# Nanobody design against a RelE family toxin

The target is a type II toxin-antitoxin system RelE family toxin from Burkholderiales, possibly one domain of it.

Target: MTNQALKACKTLDAKQYRQVVSAILGLLTNPEPHDSQLMRGASRGERRLDVGEYRVIYAIAGETVEILVVGKRNGDEVYKIWERMS

Starting nanobody, numbered sequentially: EVQLVESGGGLVQPGGSLRLSCAASGRTGYILVMGWFRQAPGQEREFVALIGLYRGETDYSDSAKGRFTISRDNAKNTVYLQMNSLKPEDTGVYFCAAVFSLPVLQVYWGQGTQVTVSS

Co-folded model of the target and the binder:
């Protein structure tokens, strides 16, 4: 599912896109911002970050960050997507 | 195999201009966003500007607004930072950053280019 996050970002409106993209880039300077949380059941230390109505699931990989899932914060949709990738 | 290569740094007098370039090479796939950060000695890296390569959305830090312009050339996977009215406070190492789609959606830094604003 290498392209799930990319496809989700392409569906965002301009404001949501700026918010999500700015948050993703911000992870380079602070990969564990105060409002991020460790994912339950994470085997690789995956974290989640909420950005407006969206949730970003990512992993810290050395000096870079891998963006695994981007989706709306409704129910457990993002969690289920992440579980299918694990 | 994927690289970001910055260029265009140098020594410039206060009030001068520089144009930085950042070229993405390798098997990047789709580039979601590119941007610039900077780091002065003894300081943390700070955001300067970004451009979304799908829709061309831009954002700037307060210190960059009105003086710096980010632009892109999608055919070359290259972004530019035009820096005008440079001040000594702008001195630092300028890093390109990008989010690429391959092999997964991932964030990368370049090596940095030195910008020095001094009389």
């Amino acid at each position: 599912m290498t392209n799930q996050a990319l496809k989700a970002c392409k569906t965002l409106d301009a404001k949501q896109y700026r918010q999500v993209v700015s948050a993703i880039l911000g992870l380079l300077t602070n990969p564990e911002p105060h409002d991020s949380q460790l994912m339950r059941g994470a085997s690789r230390g995956e974290r989640r970050l909420d950005v407006g109505e969206y949730r970003v699931i990512y992993a810290i990989a050395g000096e870079t960050v891998e963006i695994l899932v981007v989706g709306k914060r409704n129910g457990d949709e993002v969690y289920k997507i992440w579980e299918r990738m694990s | 195999e994927v690289q970001l290569v910055e260029s265009g740094g140098g020594l410039v007098q206060p009030g001068g201009s520089l144009r930085l370039s950042c070229a993405a090479s390798g098997r990047t796939g789709y580039i979601l966003v590119m941007g610039w950060f900077r780091q002065a000695p003894g300081q943390e890296r700070e955001f300067v500007a970004l451009i979304g390569l799908y829709r061309g959305e831009t954002d700037y830090s307060d210190s960059a607004k009105g003086r710096f312009t980010i632009s892109r050339d999608n055919a070359k996977n290259t972004v530019y930072l035009q820096m005008n009215s440079l001040k000594p406070e702008d001195t630092g190492v300028y890093f390109c950053a990008a989010v690429f789609s391959l092999p997964v959606l991932q964030v990368y830094w370049g090596q940095g280019t030195q910008v020095t604003v001094s009389s």

All structures and binding effects described here are predicted rather than measured.

## CDR2 and CDR1 at the target's helices

The first mutant changes Y to S at position 54, where the CDR2 tyrosine rests against target K10. It is expected to be a stronger binder and becomes the parent. S54 has no stable contact, but binder D59 replaces E57 against target R18, and binder V107 reaches target L25. Removing the ring may let the nanobody settle differently.

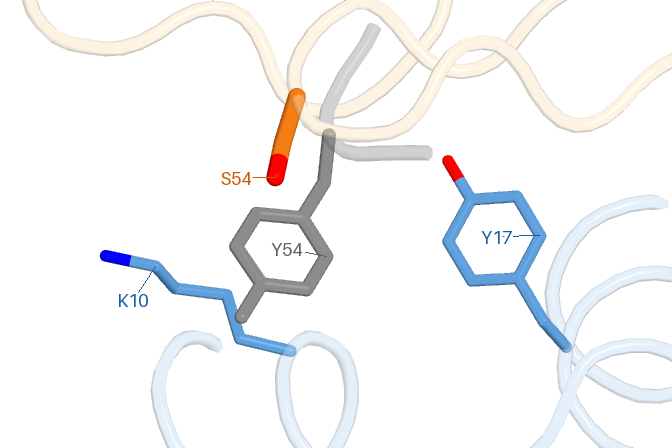
Y to S at position 54 near target K10 and Y17, with the old side chain gray, the new one orange and target residues blue. Dashes in these pictures mark polar contacts in a single prediction; the description keeps to bonds found in a majority of the models.

The next mutant pairs T to P at position 28 with G to V at position 52. T28, in CDR1, has no lasting contact, and G52, in CDR2, grazes target Y17. The pair ranks lower and is dropped. The model cannot place it confidently. Both changes restrict the backbone, but neither can be singled out.

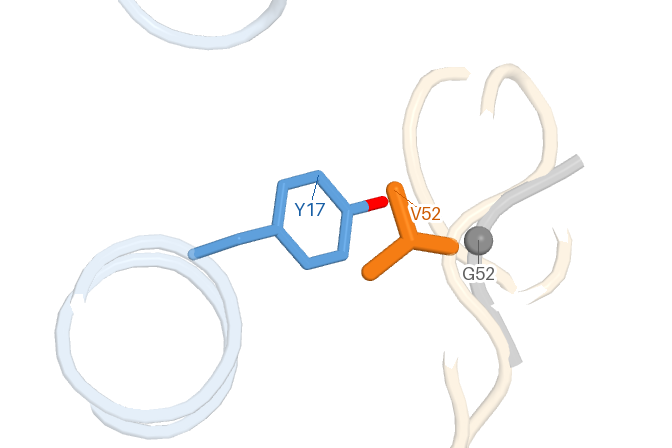
G to V at position 52, overlaid on the parent's pose, with target Y17.

## CDR3 at the target's strand, and CDR1 at its helices

In CDR3, V to I at position 104 comes with L to I at position 105. V104 lies against target E66, while L105 touches target A5, L6 and I67 and forms a backbone hydrogen bond with I67. This mutant is far less likely to bind, by the model, and the parent stays. No reliable pose emerges, so contacts cannot explain the loss.

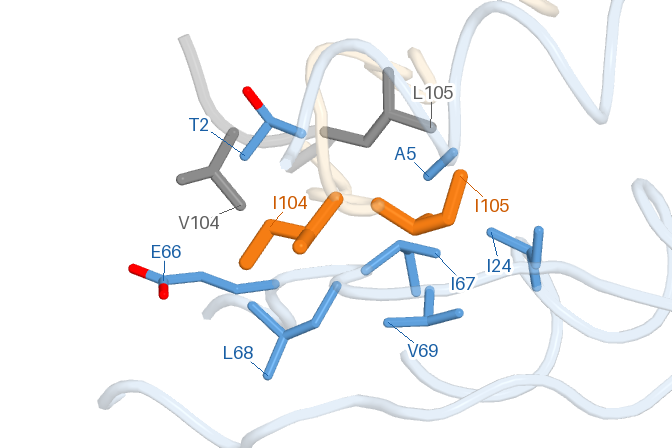
V to I at position 104 and L to I at position 105, overlaid on the parent's pose, with target residues including A5, E66 and I67.

V to A at position 33 shortens a CDR1 side chain that presses on target V21 and L25. The change is predicted to boost binding and is kept. A33 only brushes target Y17 and V21, so perhaps the valine crowds the helix.

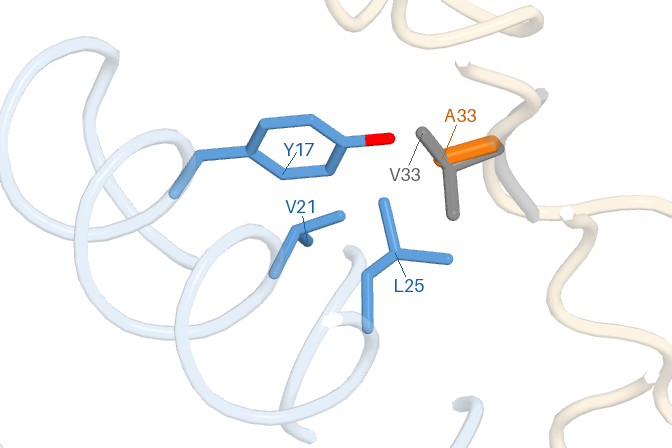
V to A at position 33, with target Y17, V21 and L25.

L to I at position 105 now comes alone, replacing the leucine against target A5, L6 and I67. It underperforms in silico and is set aside. The nanobody adopts another pose, with I105 touching target M1 and I67 and the backbone bond gone. Branching next to the backbone may fit this site less well.

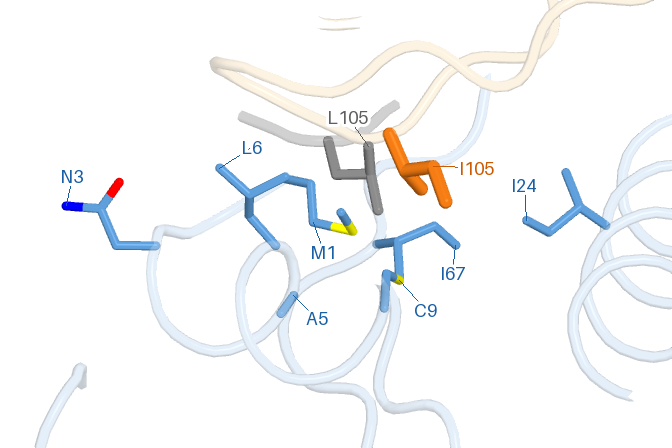
L to I at position 105, with target residues including M1, A5, L6 and I67.

V to H at position 104 replaces the valine beside target E66. The mutant is expected to be a weaker binder, so valine stays. H104 still touches E66, leaving the loss unexplained by contacts.

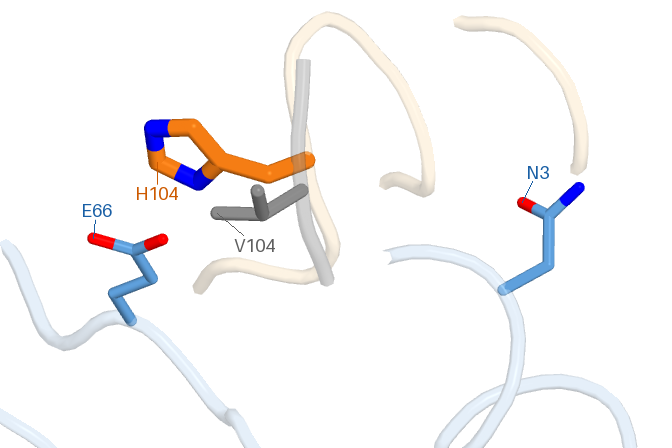
V to H at position 104, with target N3 and E66.

L to G at position 102 is combined with V to A at position 107. L102 has no stable contact. V107 sits among target I24, L25, L28 and I67, and its backbone hydrogen-bonds to target T64 and V65. The mutant ranks higher and becomes the parent.

A107 retains those bonds and the L28 contact, the G102 backbone bonds to target N3, and binder Q106 reaches target T64. A more flexible, less bulky loop may fit better, though the two effects cannot be separated.

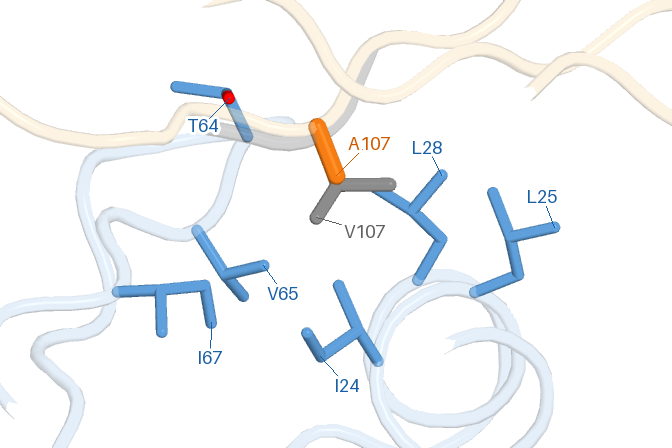
V to A at position 107, with target I24, L25, L28, T64, V65 and I67.

L to W at position 105 comes with Y to L at position 108. The leucine contacts target A5, L6 and I67, and the tyrosine contacts target T64. Together the changes are predicted to diminish binding sharply, and neither is kept.

W105 adds contacts with target T2 and C9, including a hydrogen bond to the T2 backbone, and L108 still meets T64. However, binder Q106 leaves target T64 and E66, and binder A107 loses its bond to T64. The pair may be pulling CDR3 off the strand.

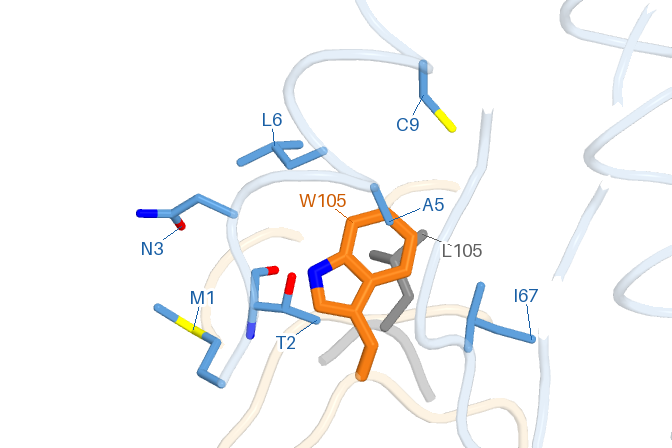
L to W at position 105, with target residues including T2, A5, L6, C9 and I67.

P to A at position 103 removes a proline that grazes target N3. The mutant ranks lower, and proline stays. A103 brushes target M1 and T2, while binder S101 replaces L105 against target L6. The proline probably helps shape the loop.

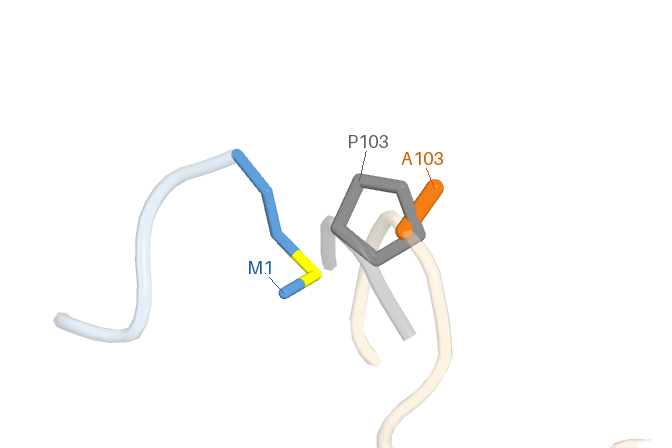
P to A at position 103, with target M1.

## CDR2 and CDR3 around the central helix

L to K at position 50 is paired with V to R at position 99. L50 covers target V21, S22 and L25, and V99 meets target I24 and L25. The mutant is expected to be a much weaker binder and is discarded. Its pose is uncertain. Burying positive charges against this nonpolar patch is a plausible cause, though neither change is tested alone.

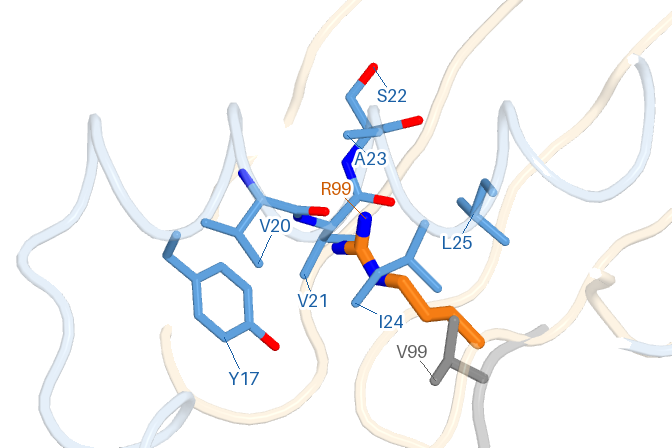
V to R at position 99, overlaid on the parent's pose, with target residues including V21, I24 and L25.

L to I at position 53 accompanies G to P at position 102. L53 skims target Y17, and the G102 backbone bonds to target N3. This mutant is less likely to bind, by the model, so the parent stands. I53 still skims Y17, but P102 has no stable contact. Proline's rigidity and missing amide hydrogen make it the likelier cause, although it is not isolated.

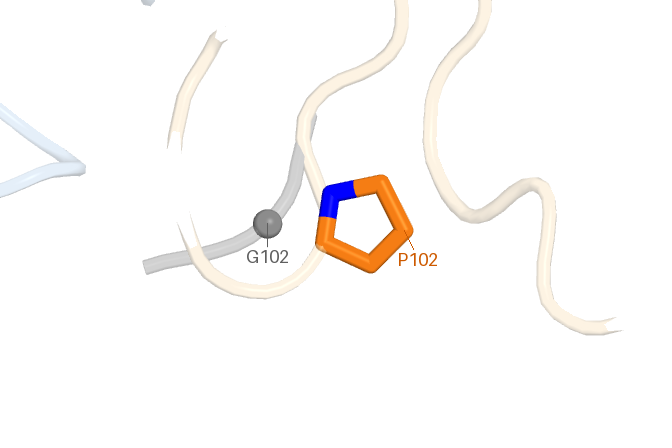
G to P at position 102, with no target residue near enough to draw.

G to Y at position 52 puts a ring where glycine only grazes target Y17. It outperforms the parent in silico and is carried forward. Y52 lies against target Y17, R18 and V21, and binder R55 and S101 reach target A14 and L6, respectively.

The ring's coverage of the helix appears to outweigh the loss of binder L32 from target V21, binder F37 from target L25, and the R55 bond to target L12. Lack of room here is therefore an unlikely explanation for the earlier valine mutant.

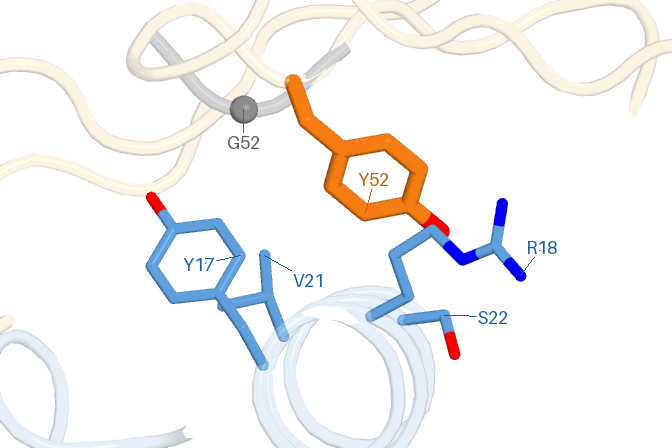
G to Y at position 52, with target Y17, R18, V21 and S22.

## The strand edge and the rim of the interface

M to V at position 34 comes with Q to K at position 106. M34 has no lasting target contact, and Q106 touches target E66. The pair is predicted to boost binding and becomes the parent. V34 also stays clear, K106 lies against target T64, and binder Y52 extends to target S22. Lysine may suit the nearby acidic residues, but no salt bridge appears and either change could be responsible.

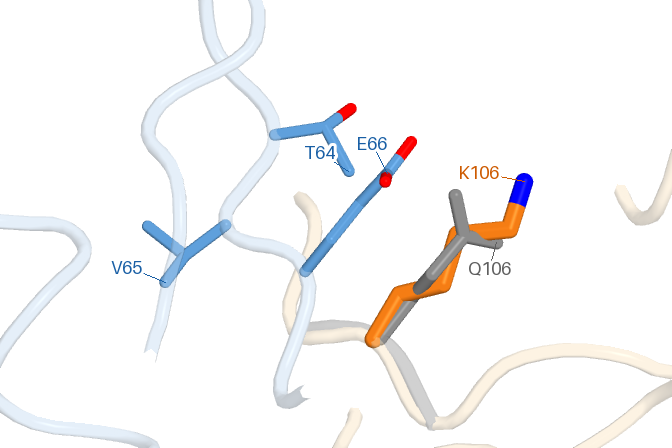
Q to K at position 106, with target T64, V65 and E66.

L to I at position 105 returns in this parent, where leucine touches target A5 and I67. The mutant ranks lower, and leucine stays. I105 retains the backbone bond to I67 and adds target L6, binder P103 bonds to target N3, and binder K106 forms a salt bridge with target E66. Yet binder L32 leaves target L6 and C9, and binder V104 leaves E66. Isoleucine's shape may disturb the surrounding packing.

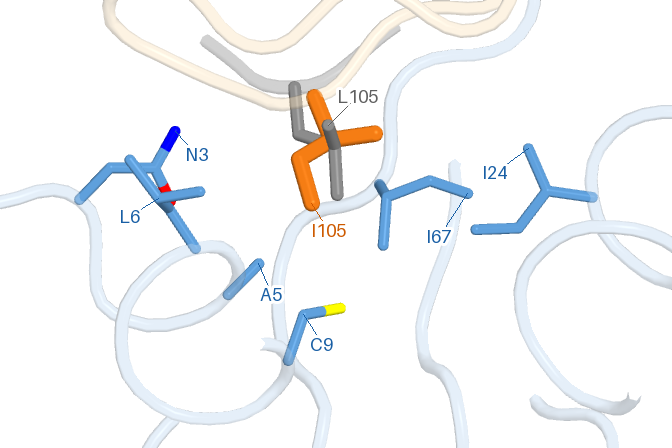
L to I at position 105, with target residues including A5, L6, C9 and I67.

I to V at position 31 trims a CDR1 residue with no stable contact. Predicted binding is essentially unchanged, and the parent is retained. V31 likewise stays clear of the target, and binder L32 loses target L6 at no evident cost.

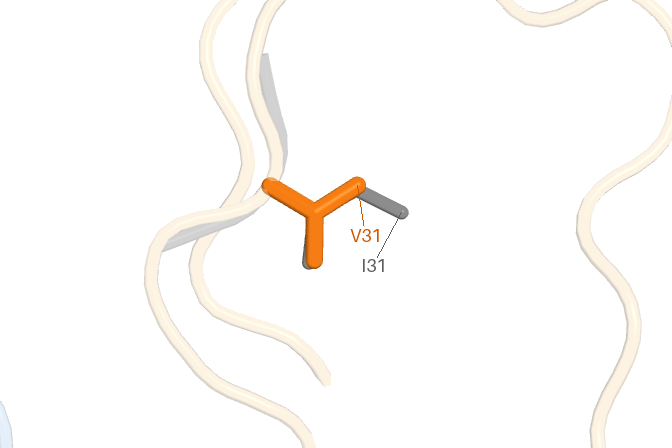
I to V at position 31, with no target residue near enough to draw.

V to I at position 104 and L to I at position 105 are combined again, replacing side chains against target E66 and against target A5 and I67, respectively. The mutant underperforms in silico and is dropped. Those contacts persist and I105 adds target L6, but binder L32 loses its packing against target L6, C9 and Y17. This resembles I105 alone, so the role of I104 remains unclear.

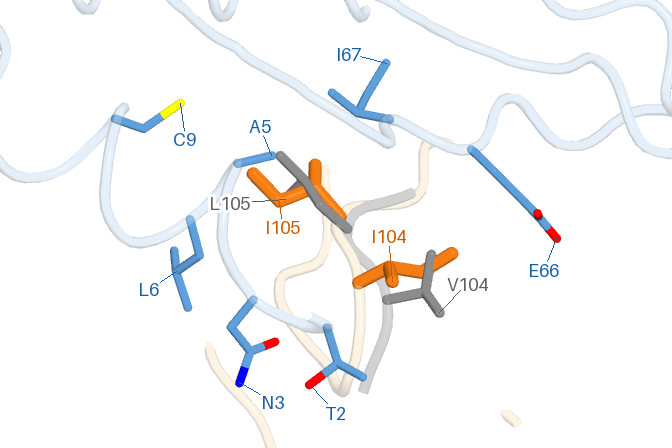
V to I at position 104 and L to I at position 105, with target residues including A5, L6, E66 and I67.

F to V at position 100 shrinks a CDR3 side chain with no lasting contact. The mutant ranks about level with the parent, which stays. V100 does not engage the target either, which may explain the tolerance.

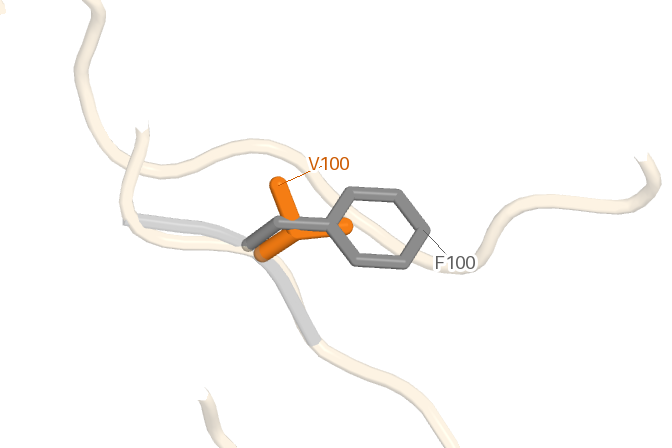
F to V at position 100, with no target residue near enough to draw.

## The whole interface

The best design carries A33, V34, Y52, S54, G102, K106 and A107. It ranks far higher than the start, and its predicted interface is confident.

Final nanobody: EVQLVESGGGLVQPGGSLRLSCAASGRTGYILAVGWFRQAPGQEREFVALIYLSRGETDYSDSAKGRFTISRDNAKNTVYLQMNSLKPEDTGVYFCAAVFSGPVLKAYWGQGTQVTVSS

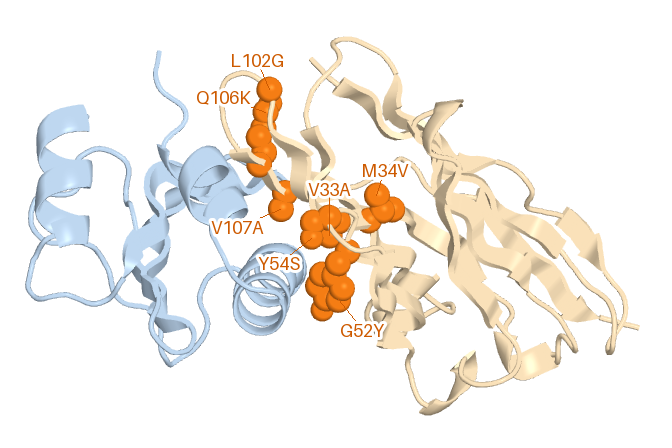
The final complex, with the target pale blue, the binder pale orange and changed side chains as orange spheres.

The predictions favor nonpolar cover for the target's helices. Binder L32, F37, L50, V99 and W109 span a surface that includes target L6, C9, Y17, V21, I24, L25 and L28. Tyrosine suits binder position 52, against target Y17 to S22, while the small A33 and S54 do better than their bulkier originals. At the edge, binder E57 forms a salt bridge with target R18.

Along the target's strand, the predictions favor backbone pairing of binder L105 with target I67 and binder A107 with target V65. CDR3 does best with proline at 103, valine at 104 and leucine at 105. G102, A107, K106 and V34 are supported only as parts of paired changes, and positions 31 and 100 tolerate valine.

The model disfavors alanine at binder position 103, histidine at 104 and, consistently, isoleucine at 105. Paired changes also warn against positive charges at 50 and 99, proline at 102, and W105 with L108. Extra contacts at one position are not expected to help when packing or backbone bonds elsewhere suffer more.